# Shaping a minibinder for elongation factor P

The target is elongation factor P from Alphaproteobacteria: MTHKTALLAACGLALFGAQAAHADDARDRIGTLPQGRYECGLPGDATGRAWVVDPAYNFTISSASRYISAEGKGTYLMTGRDVIFTRGPMKNMRMRRHASGLLQQVNAEGELGRLRCHRVGD

The starting minibinder is: SREAIENKYLDEFSKYANIIVATDDKEIQLAALAKMKEIKDALKAKMGDKSQDAVDDMQLIIRLYKARI

In silico complex, binder last:
Amino acid sequence: MTHKTALLAACGLALFGAQAAHADDARDRIGTLPQGRYECGLPGDATGRAWVVDPAYNFTISSASRYISAEGKGTYLMTGRDVIFTRGPMKNMRMRRHASGLLQQVNAEGELGRLRCHRVGD
Amino acid sequence: SREAIENKYLDEFSKYANIIVATDDKEIQLAALAKMKEIKDALKAKMGDKSQDAVDDMQLIIRLYKARI
Repeated sequence: MTHKTALLAACGLALFGAQAAHADDARDRIGTLPQGRYECGLPGDATGRAWVVDPAYNFTISSASRYISAEGKGTYLMTGRDVIFTRGPMKNMRMRRHASGLLQQVNAEGELGRLRCHRVGD
Repeated sequence: SREAIENKYLDEFSKYANIIVATDDKEIQLAALAKMKEIKDALKAKMGDKSQDAVDDMQLIIRLYKARI
């Protein structure tokens, strides 16, 4: 007398892996960078300055989709955290926004580069 | 020069793009978008094909700001 009924435990399907995350505030909507002046540079090493500014990359965000550099004016687009400069001296530069005044260059392969830009004033 | 003219129109265009991001009022946003379209058309009328790249960029920006509304 051996009735072996296989009890199927359905507990394996009770794992809800993710709640619907709140959409982050950087959805793929066009936005604006905070207005003001941005300085860009490279990190130094432990034997030199902590930060080495490269003034050739400095720019000012003047309004929605507009920027000014020493070499002229242009346009930018920000969608989500992604910034692309679409006209002017910085055309085709790409940045990733990490905070309201902090950007990091993105290279042609989509990888984060070493150049970082900080909003430094007005 | 061509660049100076394009920058004048792009600067005015951007004022209205600022309005779209500065308010939640749909009627104001749509009025600003209409102004952006007028400025794009005025640049095309003034410069023709010489500034077609700027006109095309303005049109892309218009589409993106419209989608935000």

All structures here are computed rather than measured, and every statement about binding is a prediction drawn from them.

## The middle of helix 1 and its supporting helices

The first variant carries Ala17Ser, and predicted binding goes down sharply. In the parent, meaning the best design so far, Ala17 sits on helix 1 and only grazes the target's Ala64. Serine adds just a hydroxyl group, yet the variant has no reliable modelled position on the target. So faint a contact does not explain so large a loss, and the starting design remains the parent.

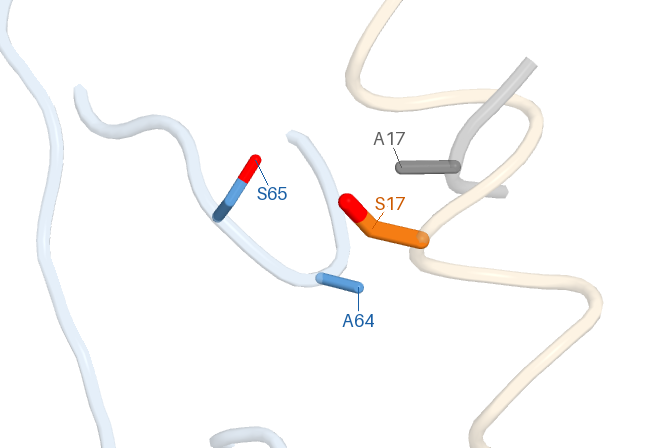
Ala17Ser beside the target's Ala64 and Ser65, with the old side chain in gray, the new one in orange and target residues in blue. Here and below, any dashes link polar atoms that lie close in one sampled model; the text follows the consensus of the predictions, so the two can differ.

The binder bearing Ser14Leu and Asp57Ser is predicted to stick far worse than the parent. Ser14, on helix 1, hydrogen bonds to the target's Ser63 and Ala64 backbone, while Asp57, on helix 3, forms a salt bridge with the target's Arg87. A leucine side chain cannot hydrogen bond and serine has no charge, so either substitution could be why no convincing complex emerges.

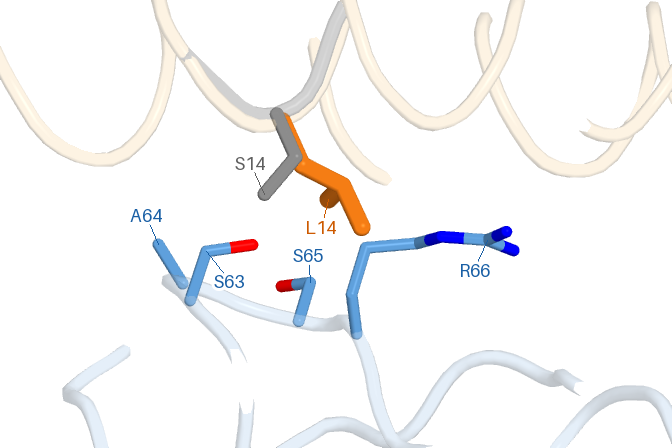
Ser14Leu, laid onto the parent's pose, with the target's Ser63, Ala64, Ser65 and Arg66.

The variant with Ser14Arg and Tyr65Phe is expected to associate far less readily than the parent. Its placement is uncertain, but the parent offers a clue: Ser14 rests against the target's Arg66, where another arginine would add bulk and a like charge. On helix 3, Tyr65 leans on the target's Ile30, and phenylalanine keeps that ring. Position 14 is the likelier cause, although the two changes are not separated.

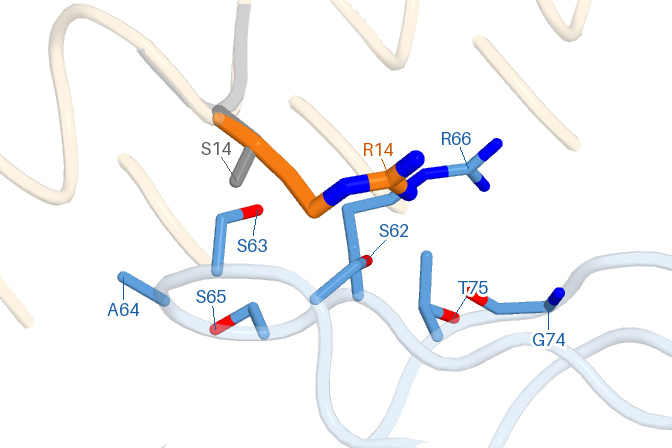
Ser14Arg, laid onto the parent's pose, with target residues including Ser63, Ala64, Arg66 and Thr75.

For Ala42Ser, the computed binding call is essentially no change. Position 42 lies on helix 2, and neither alanine nor serine makes a lasting contact with the target from there. The parent is kept.

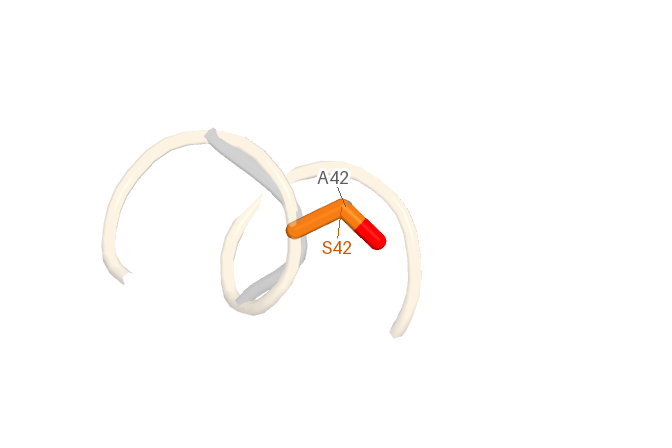
Ala42Ser, with no target residue near enough to draw.

With Ala17Ser and Asn18Asp together, predicted binding goes up by a large margin. The binder shifts, and Ser17 now hydrogen bonds to the target's Ser65. Asp18, like the asparagine before it, touches the target's Ser63 and hydrogen bonds to its Ala64 backbone. Val21 gains packing against the target's Ile30 and Ala64, and Asp57 trades its salt bridge for a hydrogen bond to the target's Thr75. Ser14 loses its bond to the target's Ser63, and Leu64 leaves the target's Ile30.

Since Ala17Ser alone fares badly, Asn18Asp makes the difference when serine is present, perhaps by favoring a pose in which the hydroxyl has a partner. Its effect without Ser17 is unknown. Both substitutions pass into the new parent.

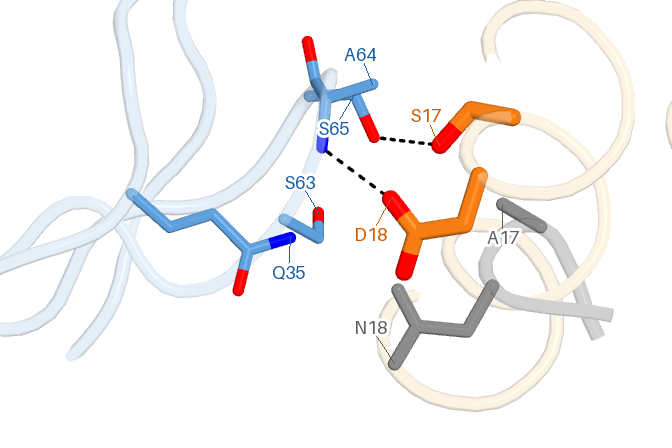
Ala17Ser and Asn18Asp with the target's Gln35, Ser63, Ala64 and Ser65.

## Helix 2, the loop before it and the arginine contacts

A binder carrying Lys46Leu is predicted to hold the target far less well than this parent. Neither side chain at this helix 2 position keeps contact with the target, but the pose moves. Ser17 loses its hydrogen bond and Val21 its newly gained packing, while Ser14 bonds to the target's Ser63 and Ser65 and Leu64 returns to the target's Ile30. The effect appears indirect, and the contacts do not reveal its origin. Lys46 stays.

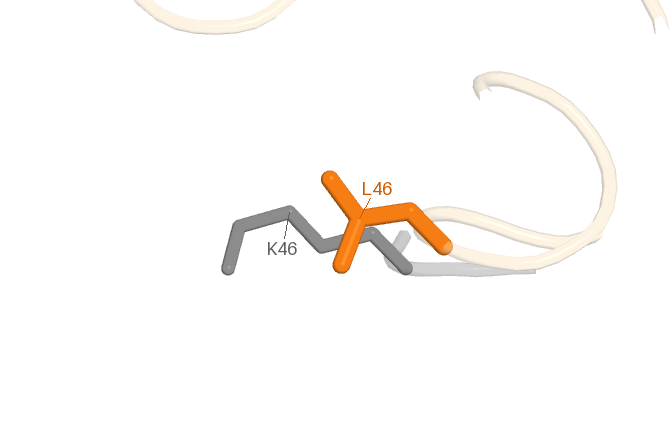
Lys46Leu, with no target residue within drawing distance.

The variant combining Leu10Tyr and Gln29Asn associates far less readily in the prediction. Leu10, on helix 1, lies against the target's Arg66, whereas Gln29, on helix 2, only brushes the target's Ala26. Arginine's long hydrocarbon stem is a good surface for leucine, and a rigid tyrosine ring may not fit the same space. With two changes and no trustworthy pose, that is only an inference.

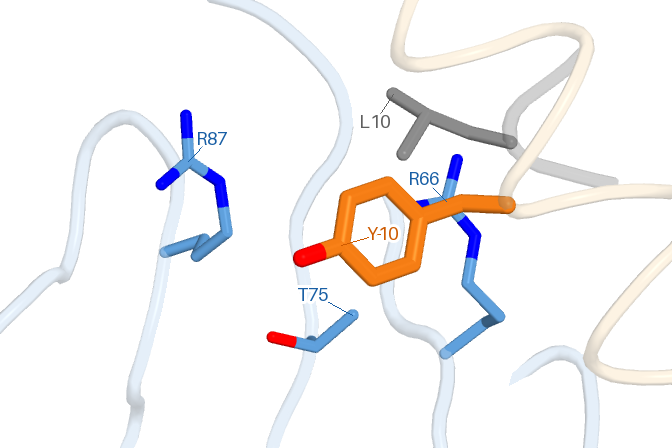
Leu10Tyr with the target's Arg66, Thr75 and Arg87.

The call for Asp11Ser with Arg68Lys is a large loss of predicted binding. In the parent, Asp11 on helix 1 forms salt bridges with the target's Arg66 and Lys73, and Arg68 on helix 3 lies against the target's Arg29, Ile30 and Thr79. The variant finds no clear docking position. Serine gives up the charge those bridges need, while lysine keeps arginine's charge but changes its shape, and either could contribute.

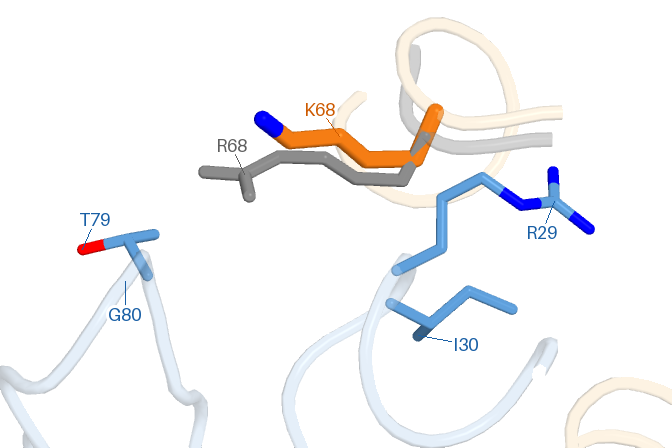
Arg68Lys, laid onto the parent's pose, with the target's Arg29, Ile30, Thr79 and Gly80.

With Asp24Glu and Ala42Ser, predicted binding goes up. Asp24, in the loop after helix 1, touches the target's Ala23. The longer glutamate forms a salt bridge with the target's Arg29, packs against its Asp25 despite their like charges, and meets its Ala26 through packing and a backbone hydrogen bond. Ser42 still has no lasting contact and was neutral alone in the starting design, so the added reach at position 24 is the more plausible cause. Both substitutions are carried forward.

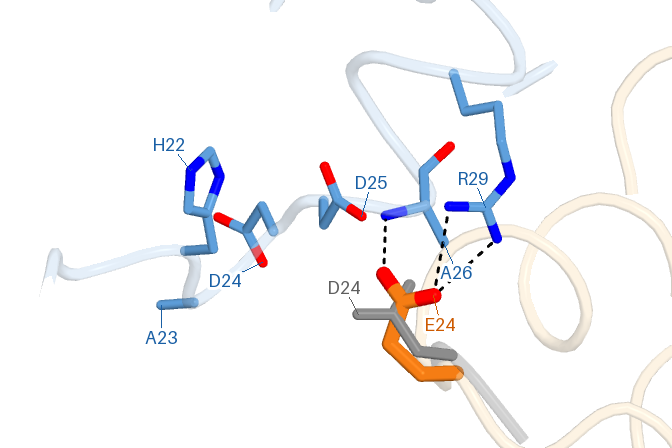
Asp24Glu with target residues including Ala23, Asp25, Ala26 and Arg29.

## Along helix 1 and out to the rim

The binder bearing Asn7Gln and Ala54Tyr is expected to stick far worse than the updated parent. Asn7, on helix 1, hydrogen bonds to the target's Arg66 and touches its Lys73, while Ala54, on helix 3, sits against the target's Arg87. Glutamine may overshoot the hydrogen bond, or tyrosine may crowd a space suited to a methyl group. The modelled complex is too uncertain to decide.

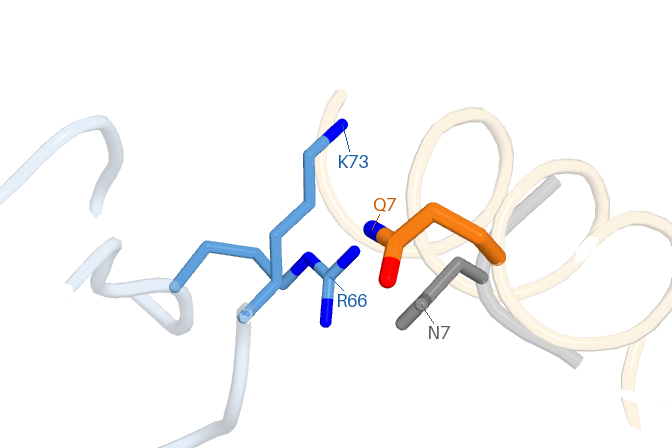
Asn7Gln, laid onto the parent's pose, with the target's Arg66 and Lys73.

The Ser17Val variant is predicted to associate about as readily as the parent. Valine gives up the hydrogen bond to the target's Ser65 and packs against its Ala64. Elsewhere, Asp57 regains its salt bridge, and the target's Ile30 is met by the binder's Leu64 in place of Ile20 and Val21. The serine's hydrogen bond thus seems replaceable in this background, but without a gain Ser17 stays.

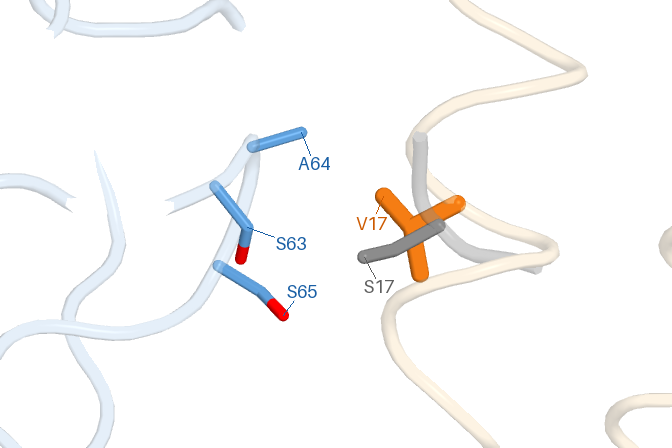
Ser17Val with the target's Ser63, Ala64 and Ser65.

For Leu10Trp with Gln29Glu, the computed binding call is a heavy loss. Gln29 only skims the target's Ala26 and Arg29, while Leu10 packs directly against the target's Arg66. As with tyrosine, a large ring at position 10 comes with no dependable pose. Crowding would explain both results, although position 29 changes in both variants too.

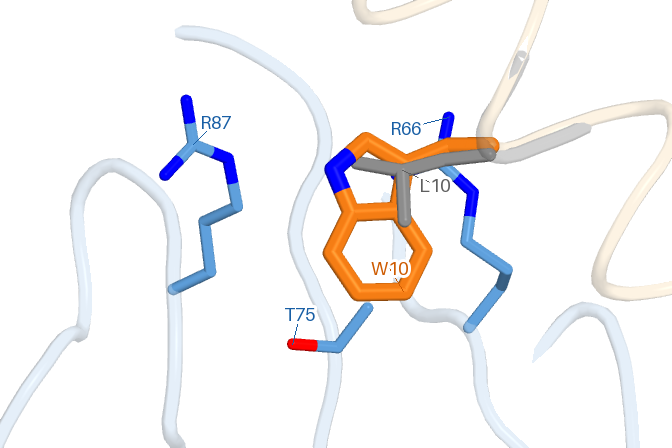
Leu10Trp, laid onto the parent's pose, with the target's Arg66, Thr75 and Arg87.

With Glu24Leu, predicted binding stays put. Leucine loses the salt bridge to the target's Arg29 and the backbone hydrogen bond, but it avoids the like charge of the target's Asp25 and packs against its His22 and Ala26. Negative charge therefore looks optional here, and contact with the target's Ala26 is what the two side chains share. The parent keeps Glu24.

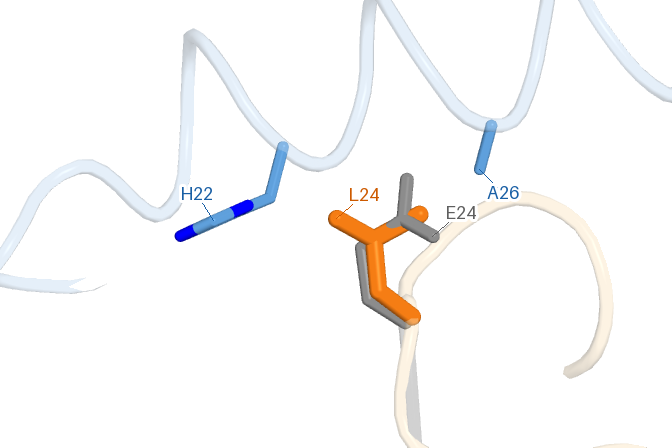
Glu24Leu, with the old binder laid onto the new pose, beside the target's His22 and Ala26.

A binder carrying Lys26Arg and Arg68Lys is predicted to hold on about as well as the parent. Lys26, on helix 2, sits near the like charge of the target's Arg29, whereas Arg26 makes no lasting contact. Lys68 still packs against the target's Ile30 but lacks arginine's hydrogen bonds to the target's Thr79 and to its Ile30 and Met78 backbone. Neither change is kept. Still, tolerance of lysine here suggests that Asp11Ser was the more damaging half of the earlier pair.

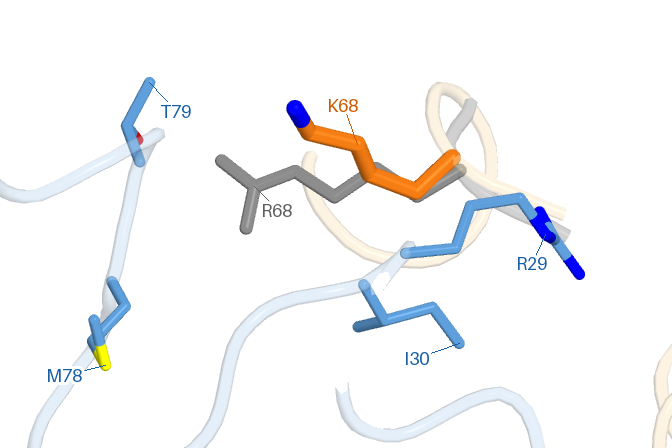
Arg68Lys with the target's Arg29, Ile30, Met78 and Thr79.

## Facing the target's strands

The variant with Glu6Gln and Leu10Gln is expected to associate far less readily than the parent. Glu6, on helix 1, forms a salt bridge with the target's Arg87, which neutral glutamine cannot replace. At position 10, a polar amide replaces the hydrophobic tip that lies against the target's Arg66. No well-defined complex results, and either change or both could be responsible.

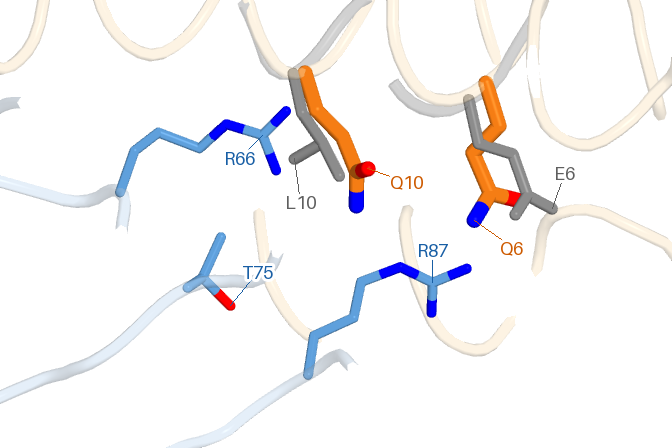
Glu6Gln and Leu10Gln, laid onto the parent's pose, with the target's Arg66, Thr75 and Arg87.

The call for Leu64Ser is a gain in predicted binding. This helix 3 position touches the target's Leu77 before and after, so the differences lie elsewhere. The binder's Tyr65 now reaches that same leucine, Arg68 packs against the target's Thr79, and Val21 meets the target's Thr32. In exchange, packing is lost against the target's Asp25 and Arg27, and between the binder's Ile20 and the target's Ile30. A smaller side chain may let its neighbors settle more comfortably onto the strand. This variant becomes the parent.

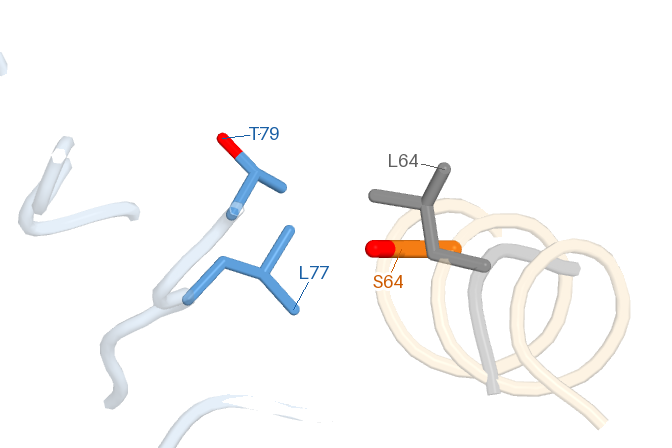
Leu64Ser with the target's Leu77 and Thr79.

With Leu10Ser and Leu60Ile, predicted binding falls steeply. Leu10 spans the target's Arg66 and Thr75, but serine reaches only the arginine. On helix 3, Leu60 rests against the target's Thr86, which the differently branched isoleucine hardly meets. Ala54 gains contact with the target's Arg87, yet Asp53 loses its salt bridge there and Ile61 leaves the target's Thr75. Thinner packing over the threonines plausibly explains the loss, though neither substitution is isolated.

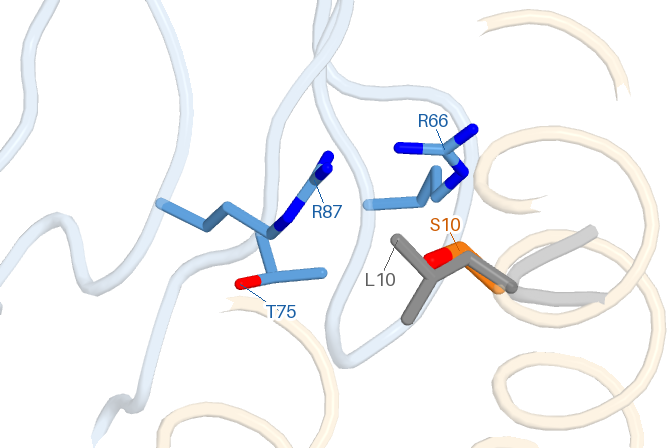
Leu10Ser with the target's Arg66, Thr75 and Arg87.

The binder bearing Ala67Asn is predicted to stick about as well as the parent. Neither residue engages the target steadily from this spot near the end of helix 3. The neighboring Arg68 exchanges packing against the target's Thr79 for hydrogen bonds with its Arg29 and Met78, with no evident net benefit. Ala67 stays.

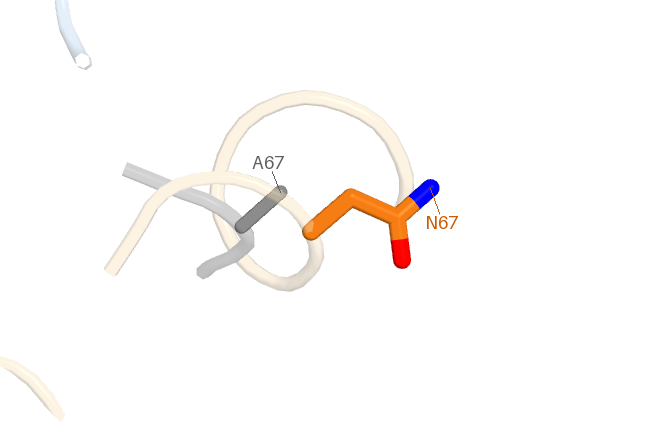
Ala67Asn, with no target residue close enough to appear.

The variant with Asn7Asp and Asp53Glu is expected to associate about as readily as the parent. Asp7 forms a salt bridge with the target's Arg66 in place of asparagine's hydrogen bonding and packing. Glu53 only brushes the target's Arg87, where aspartate made a salt bridge. The gain and loss may offset each other, and the parent stands.

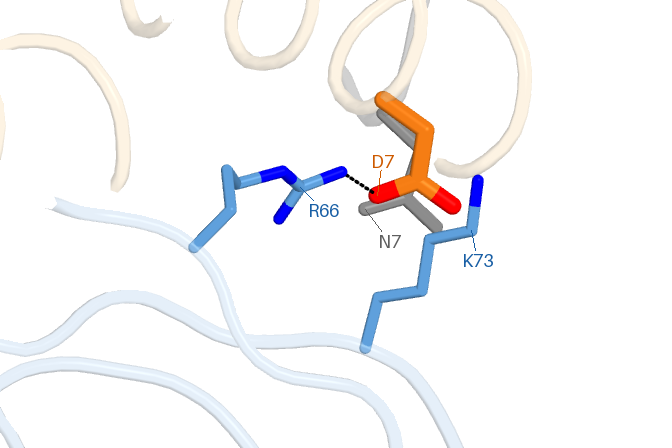
Asn7Asp with the target's Arg66 and Lys73.

## The interface as a whole

The best design carries Ala17Ser, Asn18Asp, Asp24Glu, Ala42Ser and Leu64Ser. It is predicted to bind far better than the starting design, and its interface is modelled with confidence.

Its sequence is: SREAIENKYLDEFSKYSDIIVATEDKEIQLAALAKMKEIKDSLKAKMGDKSQDAVDDMQLIIRSYKARI

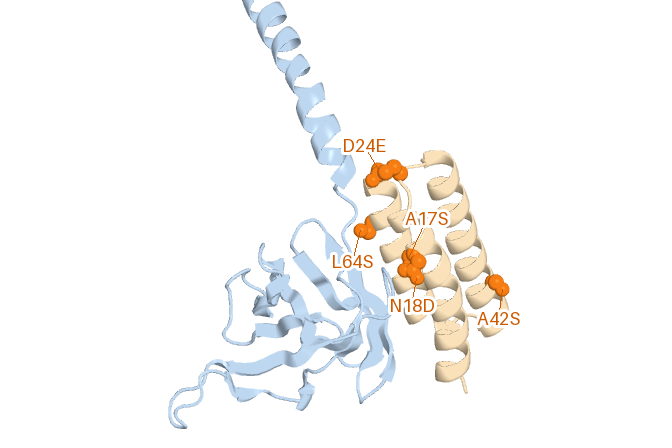
The whole final complex, with the target in pale blue, the binder in pale orange and side chains that differ from the start as orange spheres.

The predictions favor a binder that lays helices 1 and 3 against the target and answers its positive charges with acidic side chains. Asp11 pairs with the target's Arg66 and Lys73, helped by a short polar residue at position 7, while Glu6 and Asp53 pair with the target's Arg87. Asp57 adds hydrogen bonds to the target's Thr75 and Thr86, and the binder's medium-sized hydrophobic Leu10, Leu60 and Ile61 cover those threonines. Val21, Tyr65 and Arg68 gather around the target's Ile30.

Opposite the target's loop from Ser63 to Ser65, the favored side chains are compact: serine at 14, and aspartate at 18 alongside serine or valine at 17. Serine is preferred over leucine at 64. Position 24 accepts glutamate or leucine and is not among the final design's steady contacts.

The predictions argue against bulk at 14 or 54, lengthening Asn7, removing the charge at 6, 11 or 57, and replacing Leu10 with an aromatic or polar residue, though each of these warnings rests on paired substitutions. They also disfavor Ser17 beside the original Asn18, and leucine at 46, a position that affects predicted binding without steadily touching the target.